# Side-chain replacements in a nanobody aimed at a Pseudomonas STAS-like protein

The target, a STAS-like domain-containing protein from Pseudomonas (possibly just one domain of it): MNAMTIYVAKDFTRMPCVRNREDGKNSGEEFRDEILLPALRTNDQVVVDLDGVLSLGSSFLEEAFGGLVRKGYFTAKELGAKLVLKFQLASYVEETWGYIKIARKES

The starting nanobody: QVQLQESGGGLVQAGGSLRLSCAVSGINSNNYTLYWYRQAPGKQRELVAIITTRGGIAYADSAKGRFTISRDNTKNTVYLQMDNLKPEDTAVYYCNAFEGRTHYWGQGTQVTVSS

The site combined the target's N-terminal strand (Ala3 to Tyr7), a helical patch at Lys10 to Phe12, a loop bearing Lys25 and Asn26, and a helical face from Glu30 to Thr42. The nanobody met it mainly with CDR1, CDR2 and nearby framework residues. Numbering is sequential along each chain and follows no antibody scheme.

All structures and effects below are computed predictions, unconfirmed by experiment. Each trial was made on, and compared with, the best design so far, called the reference.

## Trial 1: T53S/Y59R

Together, these CDR2 replacements gave a predicted gain. Thr53 had only grazed the target's Glu30 and Glu34, and Ser53 made no steady contact. Tyr59 had brushed the target's Met4 and Thr5, whereas Arg59 sat near its Lys10, an unpromising meeting of like charges.

Elsewhere, the nanobody's Leu47, Ile57 and Lys64 gained contacts with the target's Thr42, Asp11 and Tyr7, respectively, while Ile50 left Met4. This trial alone could not divide the credit. The pair became the reference.

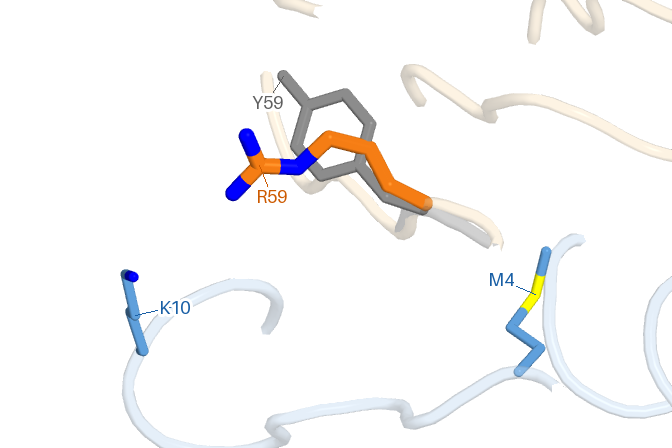
Y59R near the target's Met4 and Lys10, with the old side chain gray, the new one orange and target residues blue. Dashes in these pictures mark polar contacts in a single prediction; the text goes by what most predictions agree on, which may be fewer bonds.

## Trial 2: I57T

I57T was predicted to be tolerated. The CDR2 backbone kept its hydrogen bond to the backbone of the target's Asp11, but the smaller, more polar threonine lost isoleucine's packing against that residue. That packing apparently mattered little. The reference kept Ile57.

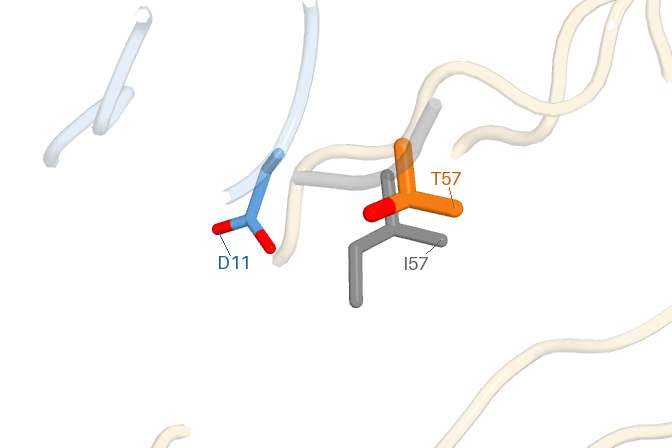
I57T beside the target's Asp11.

## Trial 3: R54S

Predicted affinity increased greatly with R54S. In CDR2, Arg54 had lain against the target's Lys25, another positive residue, and in the starting design it had also formed a salt bridge with Glu30. Ser54 instead hydrogen-bonded to the target's Asn26 and Glu30. A short hydroxyl side chain probably fits this polar corner better than a long, flexible one. Ser54 was carried forward.

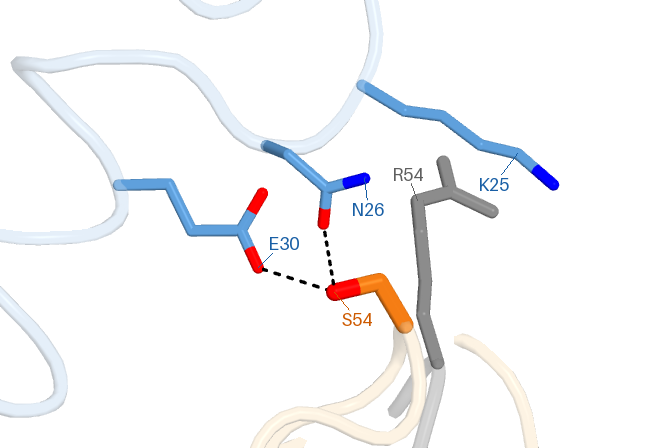
R54S among the target's Lys25, Asn26 and Glu30.

## Trial 4: I50H/S54Q

This CDR2 pair produced a large predicted loss. Ile50 had made a hydrophobic contact with the target's Ile35, and Ser54 had bonded to its Asn26 and Glu30. The variant could not be placed reliably, so its contacts are unknown. A polar ring against Ile35 or a longer side chain at 54 could each be responsible. Neither was kept.

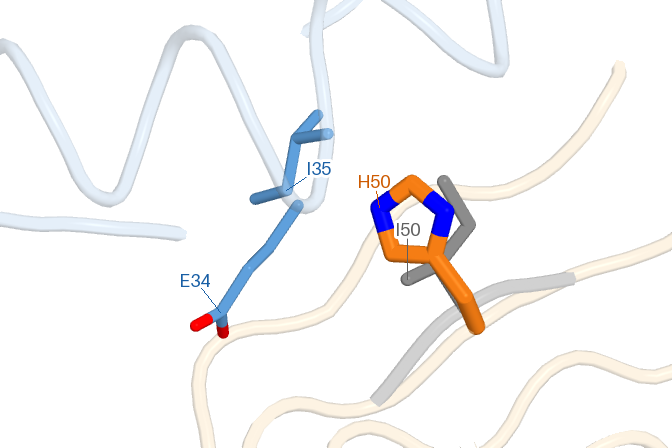
I50H near the target's Glu34 and Ile35, with the variant laid onto the earlier design's pose.

## Trial 5: G56V/I57L

G56V/I57L was predicted to be highly damaging. In CDR2, Val56 pressed against the target's Asp11 and Phe12, which glycine had hardly reached. Leu57 lost both the packing and the backbone hydrogen bond with Asp11, and Ser54 lost its bonds to the target's Asn26 and Glu30.

New packing by the nanobody's Tyr37, Leu47 and Ile50 did not compensate. The added bulk may have displaced the loop, though the two replacements cannot be separated here. The reference stood.

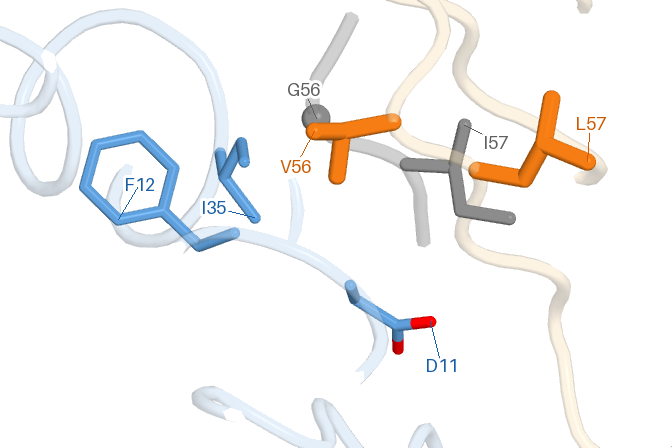
G56V/I57L beside the target's Asp11, Phe12 and Ile35.

## Trial 6: R59Y

Restoring tyrosine at position 59 decreased predicted affinity. Tyr59 removed the like charge near the target's Lys10 but only skimmed its Met4 and Thr5, and the nanobody's Ile57 stopped packing on Asp11. This suggests that arginine contributed to the first trial's gain, although its contacts do not show why. Arg59 stayed.

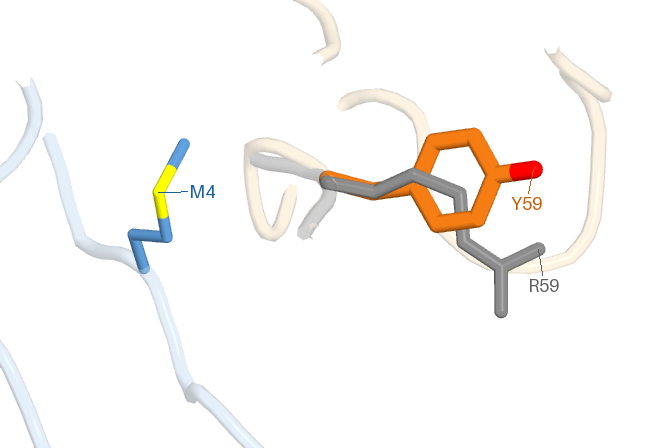
R59Y near the target's Met4.

## Trial 7: T52W/R59S

A large predicted loss followed T52W/R59S. In CDR2, Thr52 had rested on the target's Ile35, with Arg59 near its Lys10. No dependable binding pose emerged for the variant. Tryptophan may be too big for the space against the helix, but the simultaneous removal of arginine leaves the cause open. Both replacements were dropped.

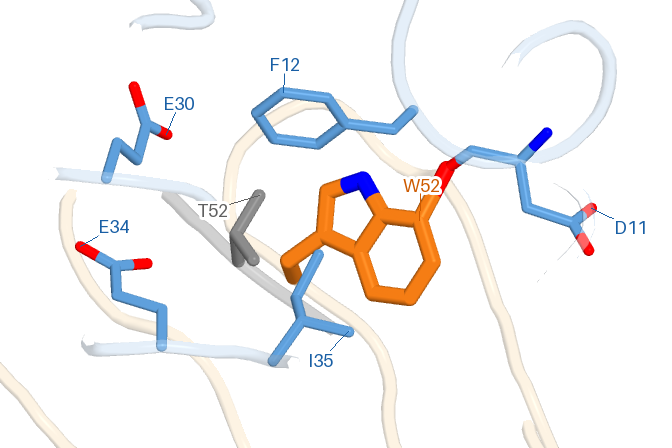
T52W amid the target's Asp11, Phe12, Glu30, Glu34 and Ile35.

## Trial 8: S54K

S54K was predicted to diminish binding sharply. Lys54 formed a salt bridge with the target's Glu30 in place of serine's hydrogen bonds to Asn26 and Glu30. Like arginine before it, a long positive side chain fared far worse than serine. An exposed salt bridge often yields little once the costs of shedding water and immobilizing the side chain are paid, which may apply here. Ser54 remained.

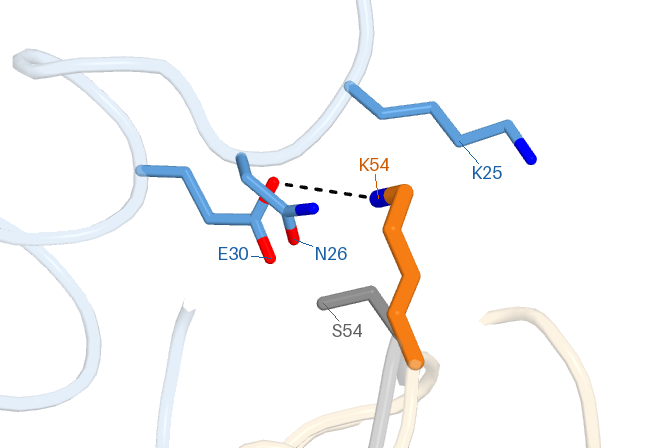
S54K among the target's Lys25, Asn26 and Glu30.

## Trial 9: G56R

Predicted affinity fell steeply with G56R. Unlike glycine, Arg56 packed on the target's Phe12 and hydrogen-bonded to its backbone and to Asn26. Meanwhile, Ser54 lost its own bond to Asn26, Leu47 left the target's Thr42, and Asp61 lost its backbone bond to the target's Ala3.

As in the valine variant, new local contacts came with losses elsewhere, suggesting that the loop needs glycine's small size or backbone freedom. Gly56 was retained.

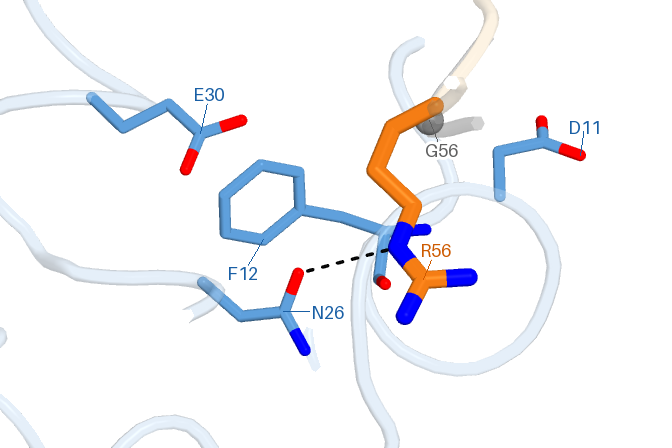
G56R near the target's Asp11, Phe12, Asn26 and Glu30.

## Trial 10: I57T/R59Y

Combining I57T and R59Y gave a large predicted loss. Thr57 kept only the backbone bond to the target's Asp11, and Tyr59 again made slight contact with its Met4 and Thr5. The nanobody's Ile50 regained Met4, but Leu47, Ser54 and Lys64 lost interactions with the target's Thr42, Asn26 and Tyr7, respectively.

Separately, these replacements had been neutral and plainly unfavorable, so their effects seem to compound. The reference was unchanged.

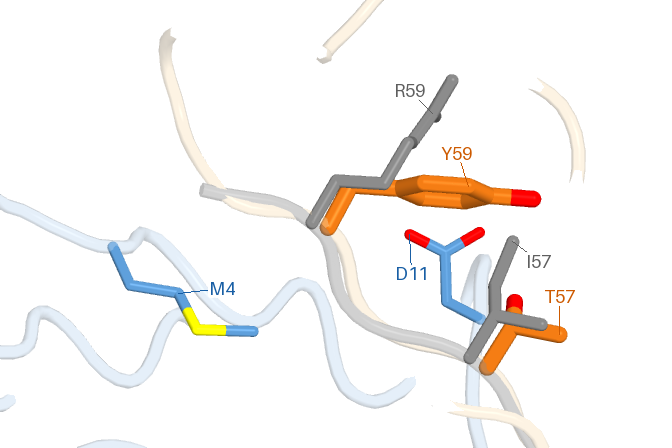
I57T/R59Y near the target's Met4 and Asp11.

## Trial 11: R59N

R59N was predicted to diminish binding. Asn59 relieved the like-charge pairing with the target's Lys10 and scarcely met its Met4 and Thr5. A small amide thus fell short of arginine, as an aromatic ring had, and the contacts again offered no explanation. Arg59 was kept.

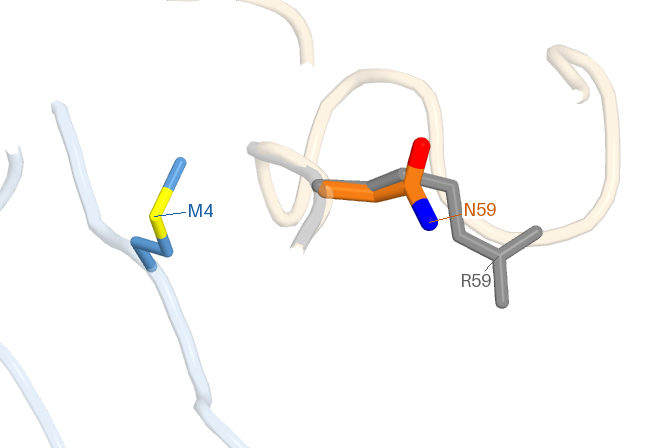
R59N near the target's Met4.

## Trial 12: T33A

T33A, in CDR1, was predicted to be advantageous. Alanine gave up threonine's hydrogen bond to the target's Glu34 but still packed against it. CDR2 then engaged that glutamate: Thr52 packed on it, and Ser53 bonded to it through both backbone and side chain. Ser54 lost a bond to the target's Asn26.

Trimming position 33 plausibly let Glu34 settle against better-placed partners. This variant became the reference.

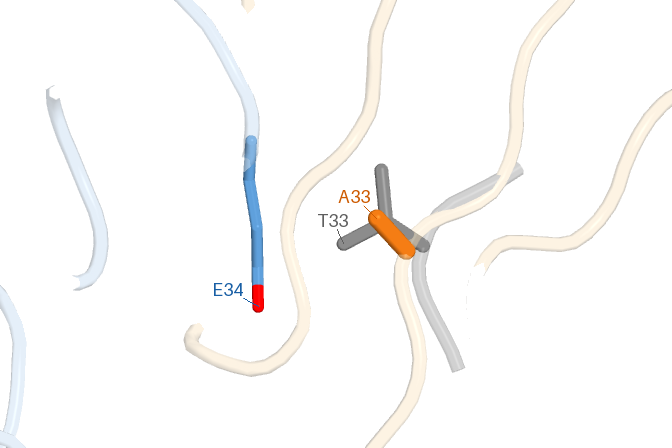
T33A against the target's Glu34.

## Trial 13: T52S

Predicted affinity was essentially unchanged by T52S. Serine reproduced threonine's hydrogen bond to the target's Glu30 and its packing on Glu34 and Ile35. With the hydroxyl preserved, the methyl group seemed dispensable. The reference kept Thr52.

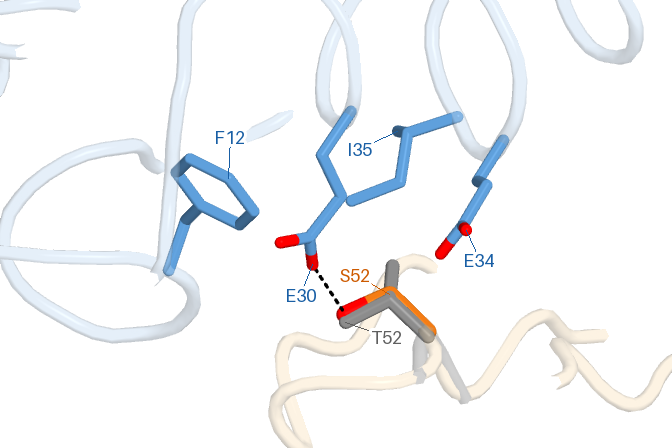
T52S amid the target's Phe12, Glu30, Glu34 and Ile35.

## Trial 14: S54E

S54E brought a predicted loss. Ser54 had been hydrogen-bonded to the target's Glu30 and to the backbone of its Asn26. The variant adopted a different pose, with Glu54 lying on the target's Tyr7 and forming a salt bridge with Lys10. Its length, and repulsion from Glu30, may have disfavored the original arrangement. Serine stayed.

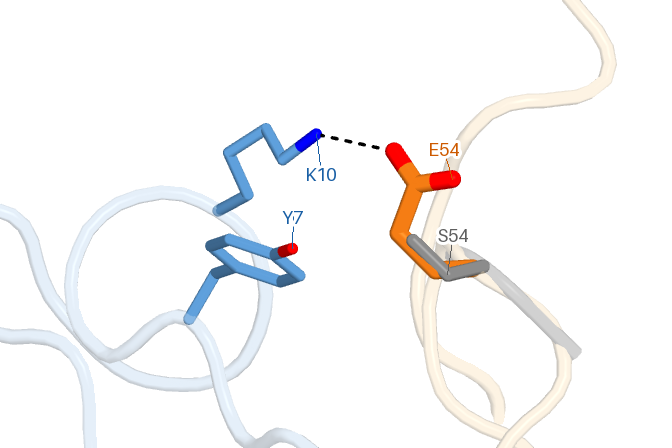
S54E near the target's Tyr7 and Lys10, with the old binder laid onto the new pose.

## Trial 15: F98N

In CDR3, F98N was predicted to be severely damaging. Phe98 had covered the target's Asp33 and Glu34. Asn98 turned up at the target's Phe12 instead, packing on it and bonding to its backbone, while Ser54 lost bonds to the target's Asn26 and Glu30. The ring's broad surface probably helps seat the nanobody on the helix in a way a small amide cannot. Phe98 was retained.

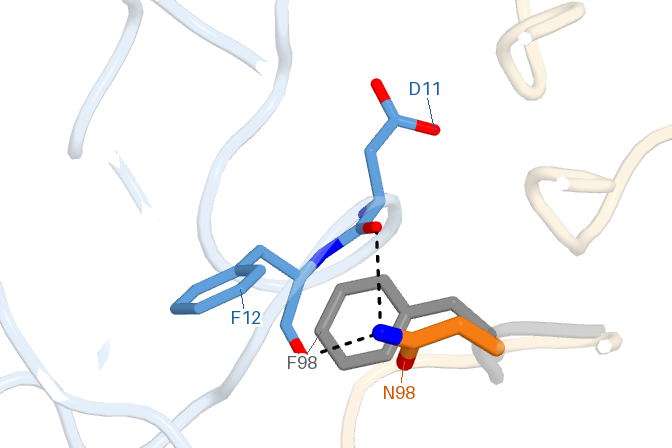
F98N near the target's Asp11 and Phe12, with the old binder laid onto the new pose.

## Trial 16: I57T

On the reference carrying Ala33, I57T left predicted affinity about level. Once more, the backbone bond to the target's Asp11 survived and the side-chain packing went. The nanobody's Ile50 picked up the target's Met4, while Ser54, Lys64 and Phe98 each shed an interaction, with little net effect. Ile57 remained.

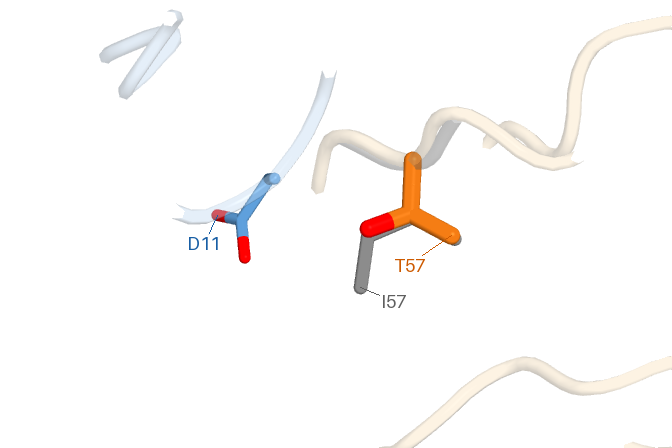
I57T and the target's Asp11.

## Trial 17: R59N

With Ala33 present, R59N decreased predicted affinity. Asn59 made only glancing contact with the target's Met4 and Thr5, and Ser54 lost its bond to the backbone of the target's Asn26. Arginine may help position CDR2 indirectly, but its advantage remained unexplained. The reference kept it.

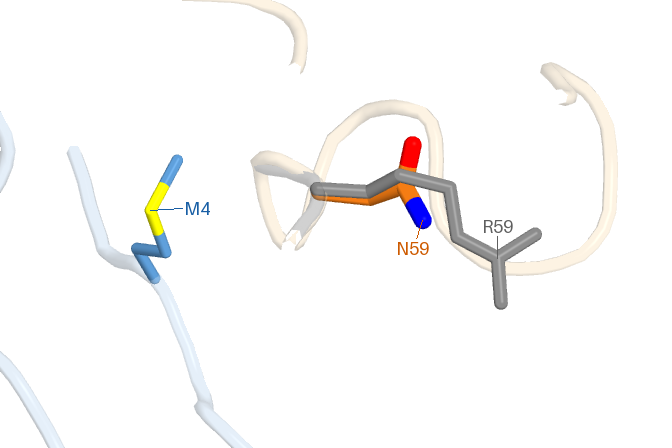
R59N beside the target's Met4.

## The resulting design

The best design came from trial 12 and carried T33A/T53S/R54S/Y59R. It showed a large predicted gain over the start, with a confidently modelled interface.

Its sequence: QVQLQESGGGLVQAGGSLRLSCAVSGINSNNYALYWYRQAPGKQRELVAIITSSGGIARADSAKGRFTISRDNTKNTVYLQMDNLKPEDTAVYYCNAFEGRTHYWGQGTQVTVSS

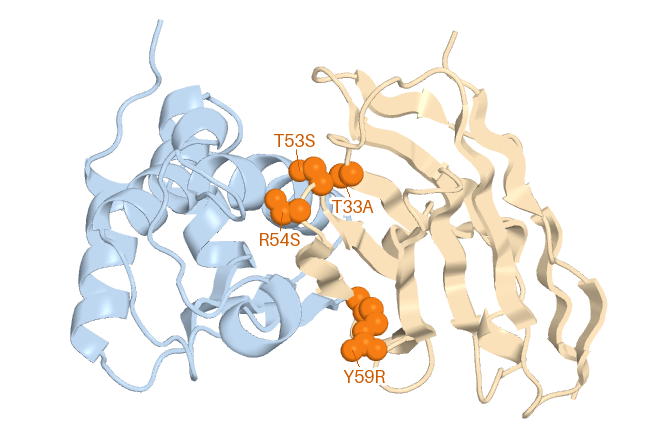
The whole final complex, with the target pale blue, the nanobody pale orange and side chains that differ from the start as orange spheres.

## What this target wants from a binder

The predictions favor small side chains facing the target's acidic helix. Serine at nanobody position 54 bonded to the target's Glu30 and Asn26, and outperformed arginine, lysine and glutamate. Position 52 accepted threonine or serine, while Ala33 and Ser53 shared the target's Glu34. Phe98 supplied a broad aromatic contact with the same helix.

Beside the target's Asp11, the predictions favor glycine at nanobody position 56 and a backbone hydrogen bond from 57, where isoleucine and threonine both served. Arginine was preferred at 59 despite the target's nearby Lys10.

The remaining interface rested on nanobody residues never replaced alone, so their preferences are less certain. Tyr35, Leu47 and Ile50 covered the target's Met4, Ile35, Pro38 and Thr42, while Asp61 and Lys64 hydrogen-bonded to its N-terminal strand.

The predictions argue against long charged side chains at 54, bulk at 56, tyrosine or asparagine at 59, and asparagine at 98. His50, Trp52, Gln54, Leu57 and Ser59 are suspect, though each appeared only in a pair. Throughout, a new salt bridge or extra contact was no assurance of a predicted gain when it cost the hydrogen bonds already in place.